The target was a BON domain-containing protein from Rhizobiaceae: MVFKEGTFHGEVPEHFDGPHPALLETAVADALAAAGTIDPSDVAVTCEKGTVFLTGRVGSPEEIERAIAIAASVAGVKAVESKLSAG

The starting nanobody, numbered sequentially along its chain, was: EVQLVESGGGLVQPGRSLTLSCAASGFDFDDFSMGWYRQAPGKQRELVAAIDGDETEYADSVKGRFTISRDNAKNSIYLQMNSLRPEDTALYYCAARDRRKLAFYWGQGTQVTVSS

This is the structural model for those sequences.
């Protein structure tokens, strides 16, 4: 089955028209780890129908905002909802 | 439950105008800052204009040509695009960010093509 929709340039091939949850979860987790601006070791990523759910803990309220921004920038993400806590 | 539905895109000639609309539903409209982003072929998605309460922000490339506005009664934001250029060709996305920074939502996008 092939679905097509707009994506970020250079991140996901256009033949991905809706994210497979496991692939999107991996892409978001990789982006959080690669960014170097948050400690992702206590952050869980789950995805459903293009919505990314972030749960767990980060070191500061500023890291929550950065995690949401990083996740939102990943190709195929349609929404980010966070239940991250700081501390 | 949060939905952002864009409309108003199309094919227009250079120098013409378009108005994009984004209708929001599923939450209290006052809780979110809103904005327009665009993605041209071969480029990353970029902020075009944002509105948070009475404050607006614009990308340098659109200042003086584009105007963002909001209508709280209709739970909508708009992008008035004047003096359109071929480099404005892109898929335009409505976006909403929770004021408490707990969530971010994209619309599906509306295509704007500026071409003779």
């Amino acid at each position: 089955m092939v679905f097509k929709e707009g994506t970020f340039h250079g991140e996901v091939p256009e033949h991905f028209d809706g994210p497979h949850p496991a692939l999107l979860e991996t892409a978001v987790a990789d982006a959080l780890a690669a960014a170097g601006t948050i400690d992702p070791s206590d952050v869980a990523v789950t995805c459903e129908k293009g919505t990314v759910f972030l749960t767990g803990r980060v070191g500061s309220p500023e890291e929550i905002e950065r995690a949401i921004a990083i996740a939102a920038s990943v190709a195929g993400v349609k929404a980010v909802e966070s239940k991250l806590s700081a501390g | 439950e949060v939905q952002l539905v864009e409309s108003g895109g199309g094919l227009v000639q250079p120098g013409r105008s378009l108005t994009l609309s984004c209708a929001a539903s599923g939450f209290d409209f006052d809780d979110f800052s809103m904005g327009w982003y665009r993605q041209a072929p071969g480029k990353q998605r970029e902020l075009v204009a944002a509105i948070d309460g009475d404050e607006t922000e614009y990308a340098d490339s659109v200042k003086g040509r584009f105007t963002i506005s909001r209508d709280n009664a209709k739970n909508s934001i708009y992008l008035q695009m004047n003096s359109l250029r071929p480099e404005d060709t892109a898929l335009y996305y409505c976006a909403a960010r929770d004021r408490r920074k707990l969530a971010f939502y994209w619309g599906q996008g509306t295509q704007v093509t500026v071409s003779s």

All structures were modelled and all binding effects predicted from them, with nothing measured.

## Trial 1: position 105

With alanine in place of the binder's Tyr105, predicted binding went down sharply. This CDR3 tyrosine had rested against the target's Ala79 and hydrogen-bonded to Glu81 on the same strand. Alanine lacks both ring and hydroxyl, which may explain why the variant could not be placed reliably.

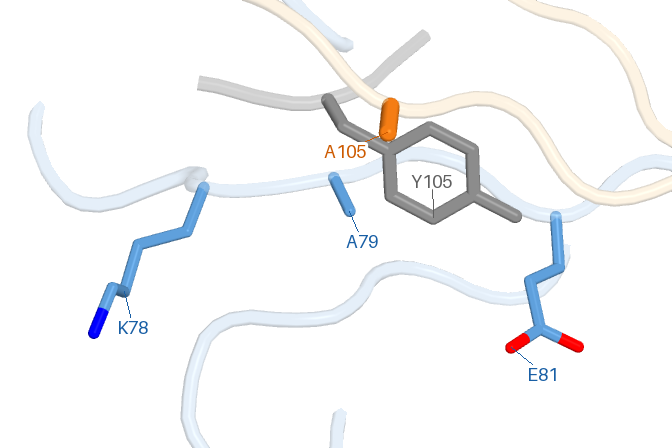
Alanine (orange) in place of binder Tyr105 (gray), with target Lys78, Ala79 and Glu81 in blue. These views use one predicted model apiece and draw its polar contacts as dashes; the description keeps to bonds found in a majority of the models.

## Trial 2: positions 103 and 104

Judged against the running best, still the starting design, serine in place of Ala103 plus tryptophan in place of Phe104 conferred far weaker predicted binding. In CDR3, Ala103 had touched target Glu81, while Phe104 had contacted Ala72 on a target helix and paired its backbone with target Val80. No dependable pose emerged. Tryptophan may have been too bulky, but neither mutation was tested alone.

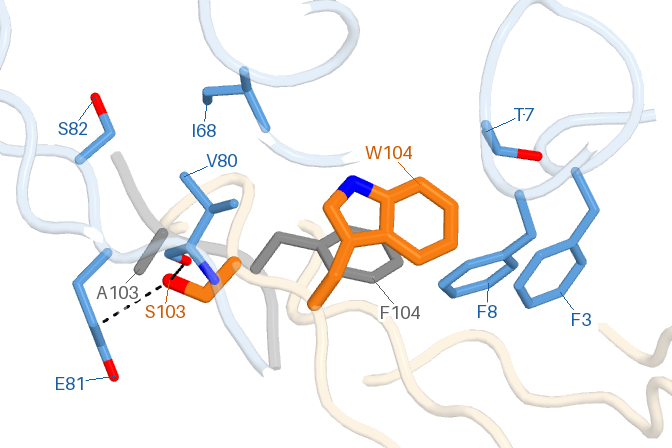
Serine and tryptophan in place of Ala103 and Phe104, near target Ile68, Val80 and Glu81.

## Trial 3: positions 101 and 104

The variant with leucine in place of Lys101 and glutamine in place of Phe104 was modelled as a badly compromised binder. Its placement was uncertain. Since the binder's Lys101 had made no lasting contact, the likelier cause was a polar amide replacing the hydrophobic ring beside target Ala72.

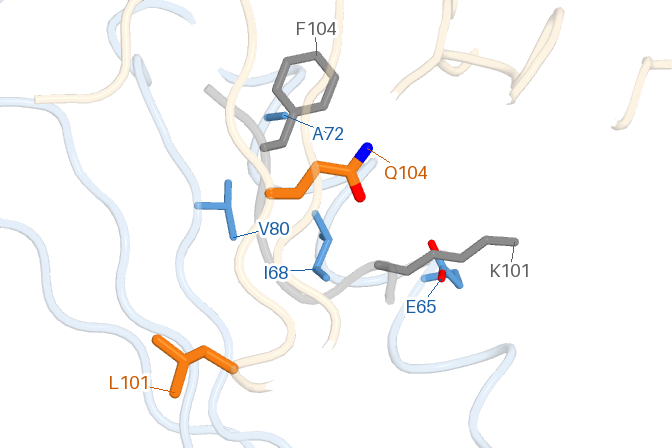
Leucine and glutamine in place of Lys101 and Phe104, with target Glu65, Ile68, Ala72 and Val80.

## Trial 4: position 105

Given leucine in place of Tyr105, the nanobody was expected to bind far less tightly. No convincing complex formed. Leucine is hydrophobic, but it offers neither a flat ring for target Ala79 nor a hydroxyl for target Glu81, so hydrophobicity alone seemed insufficient.

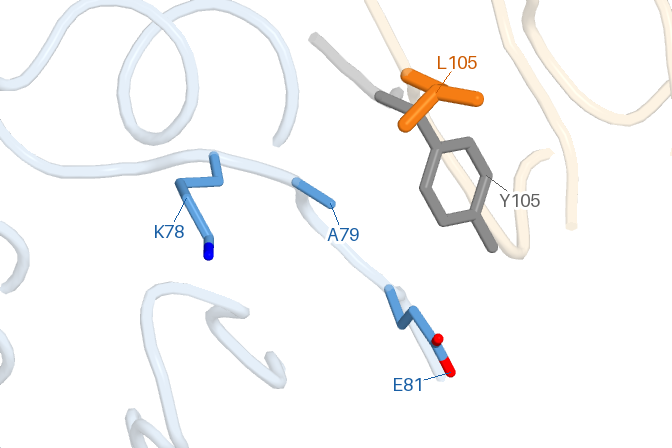
Leucine in place of Tyr105, beside target Lys78, Ala79 and Glu81.

## Trial 5: position 104

With threonine in place of Phe104, computed binding went down. The variant had no reliable pose, but a short, partly polar side chain probably could not reproduce the ring's packing against target Ala72.

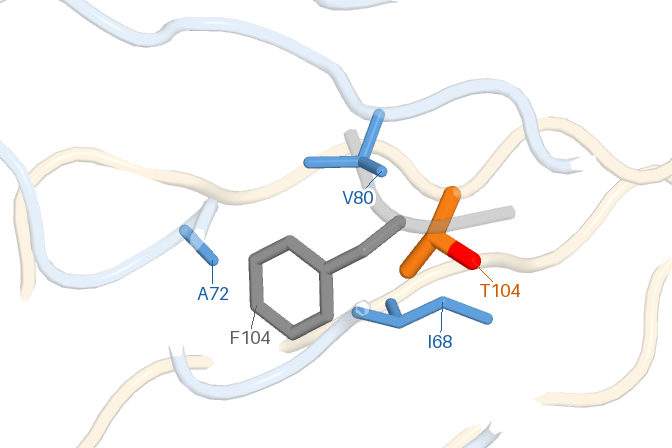
Threonine in place of Phe104, near target Ile68, Ala72 and Val80.

## Trial 6: position 105

Compared with the running best, asparagine in place of Tyr105 greatly diminished predicted binding. The binding mode was unresolved. Asparagine can hydrogen-bond, but it presumably lacked the size to cover target Ala79 and reach target Glu81 as tyrosine had.

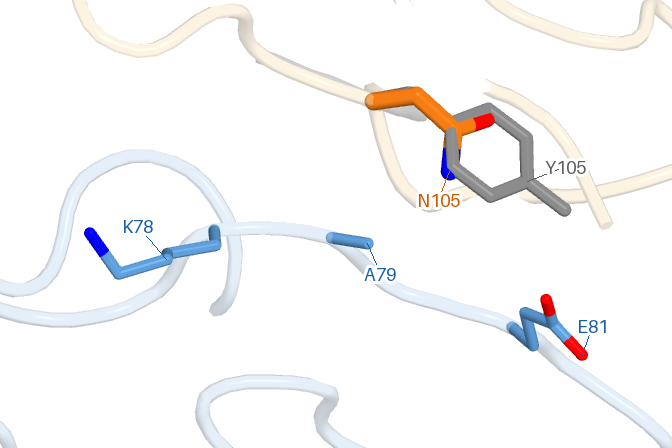
Asparagine in place of Tyr105, laid onto the earlier design's pose beside target Lys78, Ala79 and Glu81.

## Trial 7: position 104

The variant with methionine in place of Phe104 behaved as a much poorer binder in the predictions. It found no trustworthy pose despite staying hydrophobic, which suggested that the surface around target Ala72 preferred a rigid ring to a flexible chain.

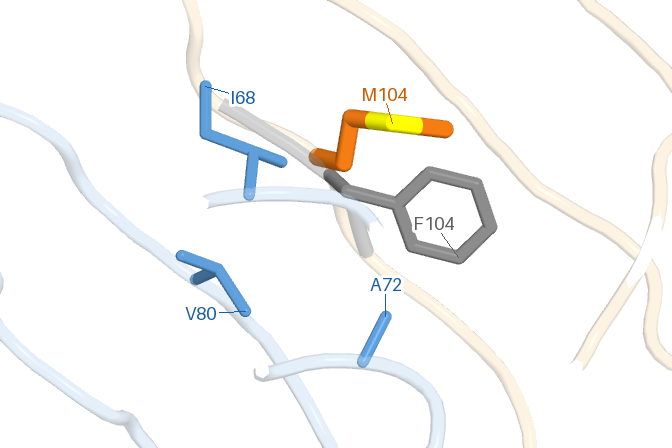
Methionine in place of Phe104, near target Ile68, Ala72 and Val80.

## Trial 8: position 104

With tyrosine in place of Phe104, the nanobody was predicted to bind less tightly. Its position on the target became uncertain even though the ring remained. The added hydroxyl may have been crowded, or left without a partner, in the nonpolar patch around target Ala72.

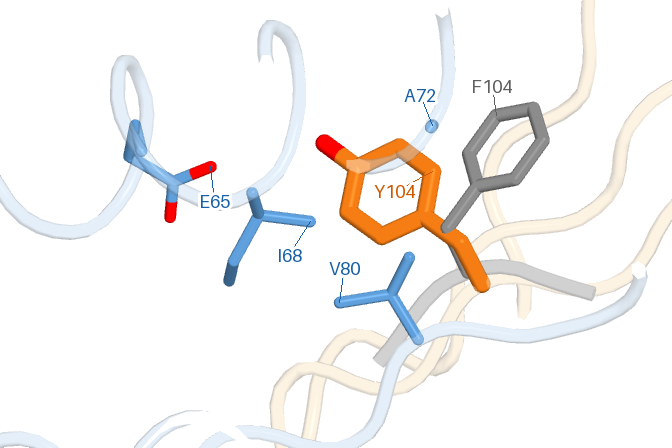
Tyrosine in place of Phe104, near target Glu65, Ile68, Ala72 and Val80.

## Trial 9: position 33

With aspartate in place of Ser33 in CDR1, predicted binding went up. Neither residue touched the target consistently at this stage, so the contacts did not explain the gain. The variant became the running best.

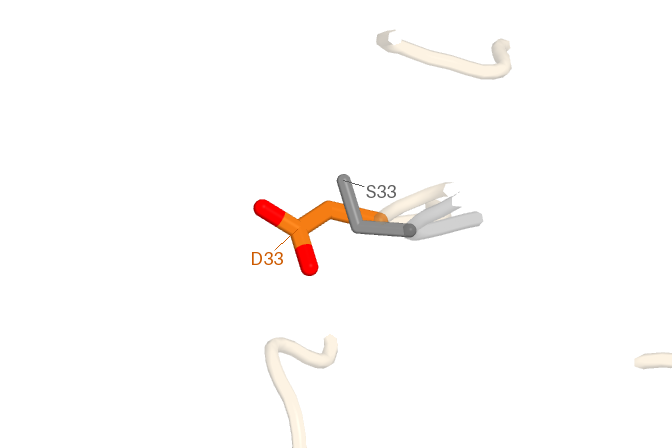
Aspartate in place of Ser33, with no target residue close enough to draw.

## Trial 10: position 102

Judged against the running best, glutamine in place of Leu102 improved predicted binding and was kept. This CDR3 leucine had only grazed target Ile68, Val80 and Ser82. In a shifted pose, glutamine lay against target Ile64 and Ser82, paired backbones with Ser82, and made further hydrogen bonds to that serine and the backbone of target Leu84. An amide can satisfy polar groups at the end of a strand, which plausibly gave it the advantage.

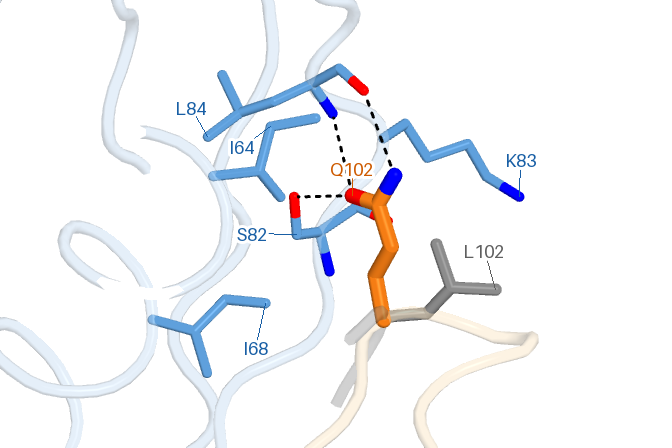
Glutamine in place of Leu102, with target Ile64, Ile68, Ser82 and Leu84.

## Trial 11: positions 30 and 102

The variant with glutamate in place of Asp30 and lysine in place of Gln102 was modelled as a weaker binder. Position 30, in CDR1, had no stable contact either way. As the pose moved, lysine kept the contact with target Ile64 and the backbone pairing, and formed a salt bridge with target Glu65. It lost glutamine's other hydrogen bonds to target Ser82 and Leu84, and the charge pair apparently did not compensate.

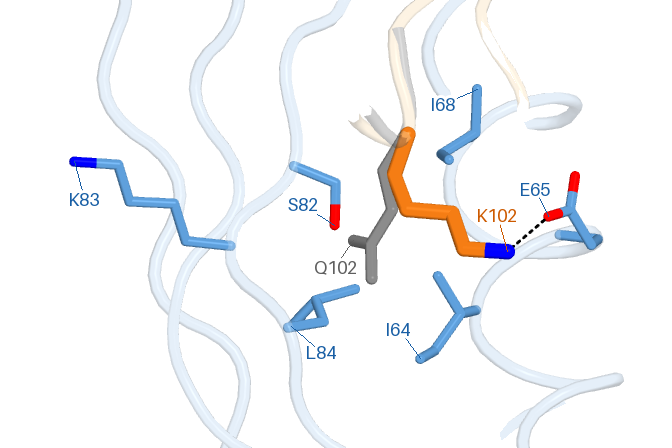
Lysine in place of Gln102, with target Ile64, Glu65, Ser82 and Leu84.

## Trial 12: positions 102 and 104

Given tyrosine in place of Gln102 and leucine in place of Phe104, the nanobody was expected to bind much less tightly. No credible pose was found. The pair removed both the amide beside target Ser82 and the ring beside target Ala72, and either loss could have mattered.

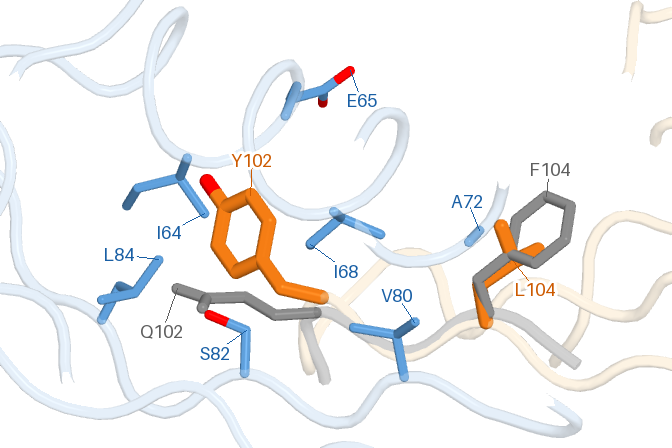
Tyrosine and leucine in place of Gln102 and Phe104, near target Ile64, Ile68, Ala72 and Ser82.

## Trial 13: positions 102 and 104

With asparagine in place of Gln102 and tyrosine in place of Phe104, computed binding fell steeply. The complex was poorly defined. Tyrosine at 104 had already been unfavorable alone, and asparagine, a carbon shorter than glutamine, may have fallen short of the target's Leu84 backbone.

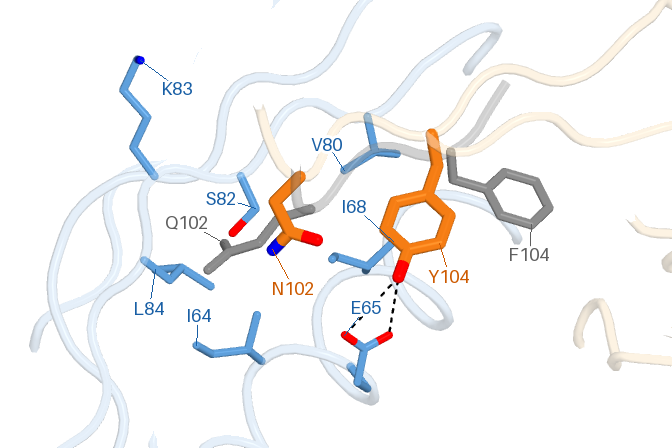
Asparagine and tyrosine in place of Gln102 and Phe104, near target Ile68, Val80, Ser82 and Leu84.

## Trial 14: positions 53 and 97

Relative to the running best, asparagine in place of Gly53 plus tyrosine in place of Arg97 conferred improved predicted binding, and both were carried forward. Position 53, in CDR2, made no persistent contact before or after. In CDR3, Arg97 had formed a salt bridge with target Glu65, whereas tyrosine packed against target Val2, Phe3, Glu65 and Ile68.

The binder's Arg99 took over the salt bridge, and its Asp52 gained contact with target Met1. Adding a ring between the target's N-terminus and helix while preserving a charge pair was a plausible explanation, although neither mutation was isolated.

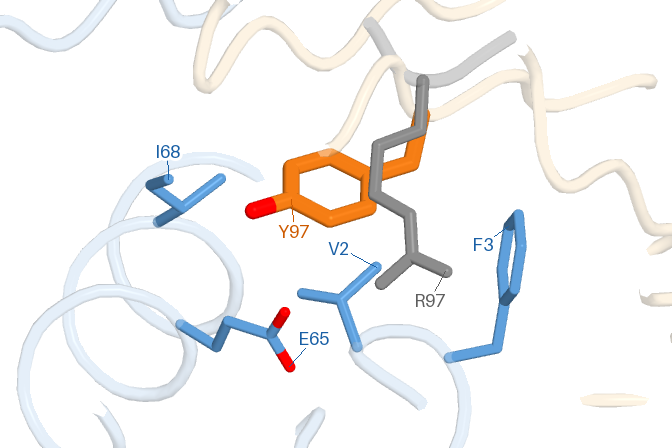
Tyrosine in place of Arg97, with target Val2, Phe3, Glu65 and Ile68.

## Trial 15: positions 102 and 104

On this new background, tyrosine in place of Gln102 with leucine in place of Phe104 again gave a severely compromised binder in the predictions. This time the contacts could be read, and both backbone pairings survived. Tyrosine lay against target Ile64, Glu65 and Ile68 but lacked glutamine's additional hydrogen bonds. Leucine touched target Ile68 and Ala72 but missed Val2 and Phe3, which the phenylalanine also reached in the running best.

Elsewhere, the binder's Leu47 and Ala50 lost target Phe3, and its Arg99 lost the salt bridge. A new hydrogen bond from binder Tyr97 to target Glu65 and packing of binder Ala103 against target Glu81 apparently could not offset these losses.

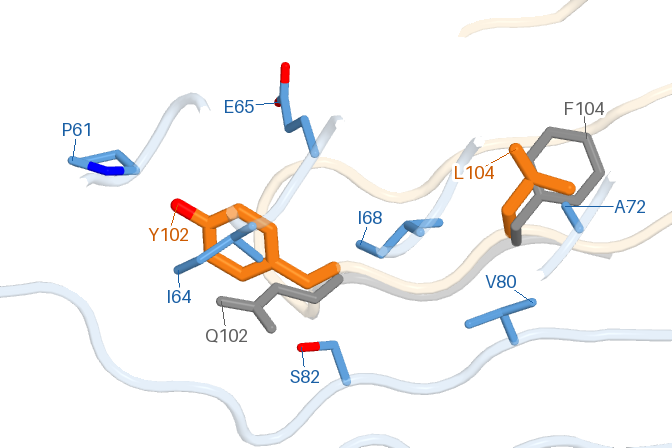
Tyrosine and leucine in place of Gln102 and Phe104, with target Ile64, Glu65, Ile68 and Ala72.

## Trial 16: positions 28 and 30

With threonine in place of Asp28 and isoleucine in place of Asp30, the nanobody was predicted to bind about as tightly as the running best. Neither CDR1 position engaged the target steadily before or after, and binder Asp52 lost target Met1 at little apparent cost. The mutations were not kept.

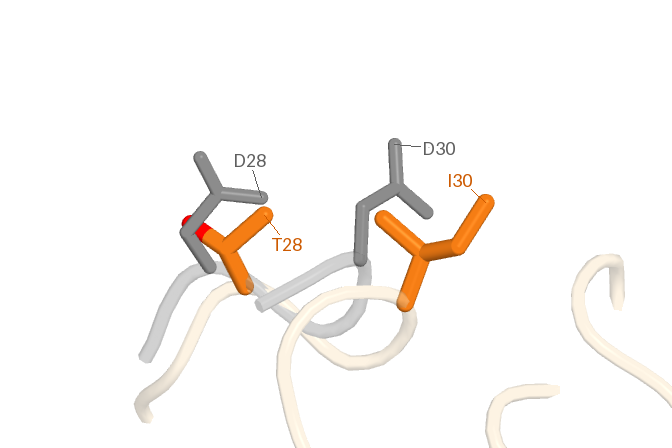
Threonine and isoleucine in place of Asp28 and Asp30, with no target residue near enough to show.

## Trial 17: positions 104 and 105

With tyrosine in place of Phe104 and alanine in place of Tyr105, predicted binding dropped heavily. The variant could not be positioned with confidence. Each mutation had been unfavorable alone, and together they probably disturbed both the packing around target Phe3, Ile68 and Ala72 and the contacts with target Ala79 and Glu81.

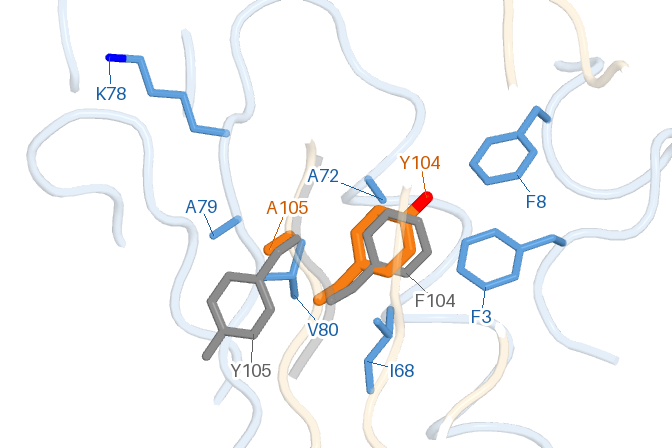
Tyrosine and alanine in place of Phe104 and Tyr105, near target Phe3, Ile68, Ala72 and Ala79.

## Trial 18: position 102

Judged against the running best, isoleucine in place of Gln102 conferred far weaker predicted binding. Isoleucine still touched target Ser82 and paired with its backbone, but the other hydrogen bonds and the contact with target Ile64 disappeared. Binder Tyr97 also lost target Val2 and Glu65, and binder Asp52 lost target Met1, although binder Ala103 gained target Glu81. Glutamine thus seemed to help seat the surrounding interface too.

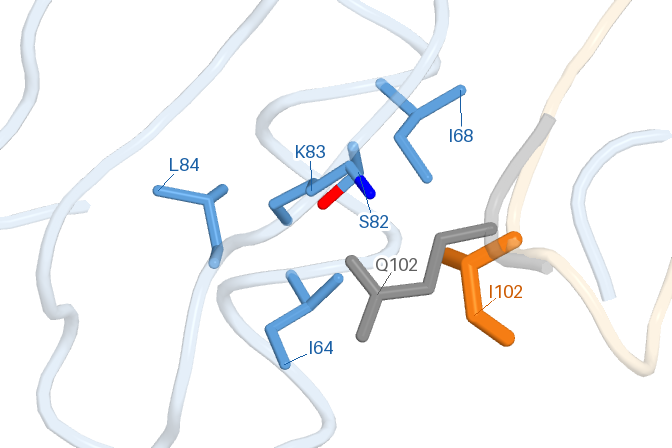
Isoleucine in place of Gln102, with target Ile64, Ile68, Ser82 and Leu84.

## What the predictions favored

The best design came from trial 14, carried Asp33, Asn53, Tyr97 and Gln102, and was predicted to bind far better than the start: EVQLVESGGGLVQPGRSLTLSCAASGFDFDDFDMGWYRQAPGKQRELVAAIDNDETEYADSVKGRFTISRDNAKNSIYLQMNSLRPEDTALYYCAAYDRRKQAFYWGQGTQVTVSS

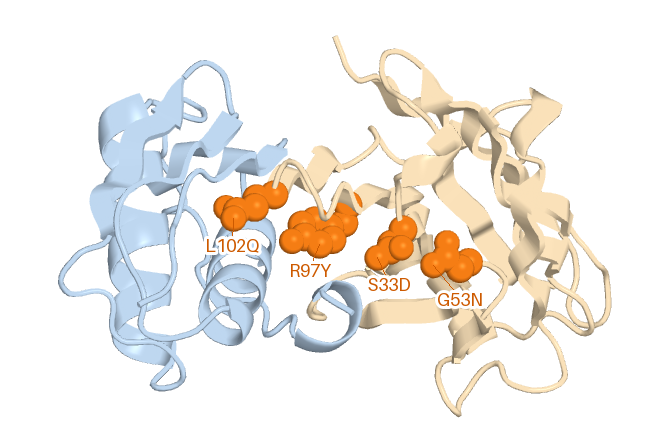
The final complex, with the target pale blue, the binder pale orange and the changed side chains as orange spheres.

The predictions favored a binder that paired backbones with the target's edge, through Gln102, Phe104 and framework Trp106 opposite target Ser82, Val80 and Lys78. Along that stretch, they preferred a long polar amide at 102, an unsubstituted phenyl ring at 104, and tyrosine's ring and hydroxyl at 105.

They also favored enclosing the target's Phe3. In the confidently modelled final interface, the binder's Asp33, Tyr37, Leu47, Ala50, Ala95, Tyr97 and Phe104 surrounded it, while binder Glu57 and Arg99 formed salt bridges with target Lys4 and Glu65.

The mutations to avoid were replacements of Phe104 or Tyr105, even conservative ones, and trades of Gln102's hydrogen bonds for hydrophobic bulk or charge. Positions 28 and 30 appeared tolerant but offered no predicted gain.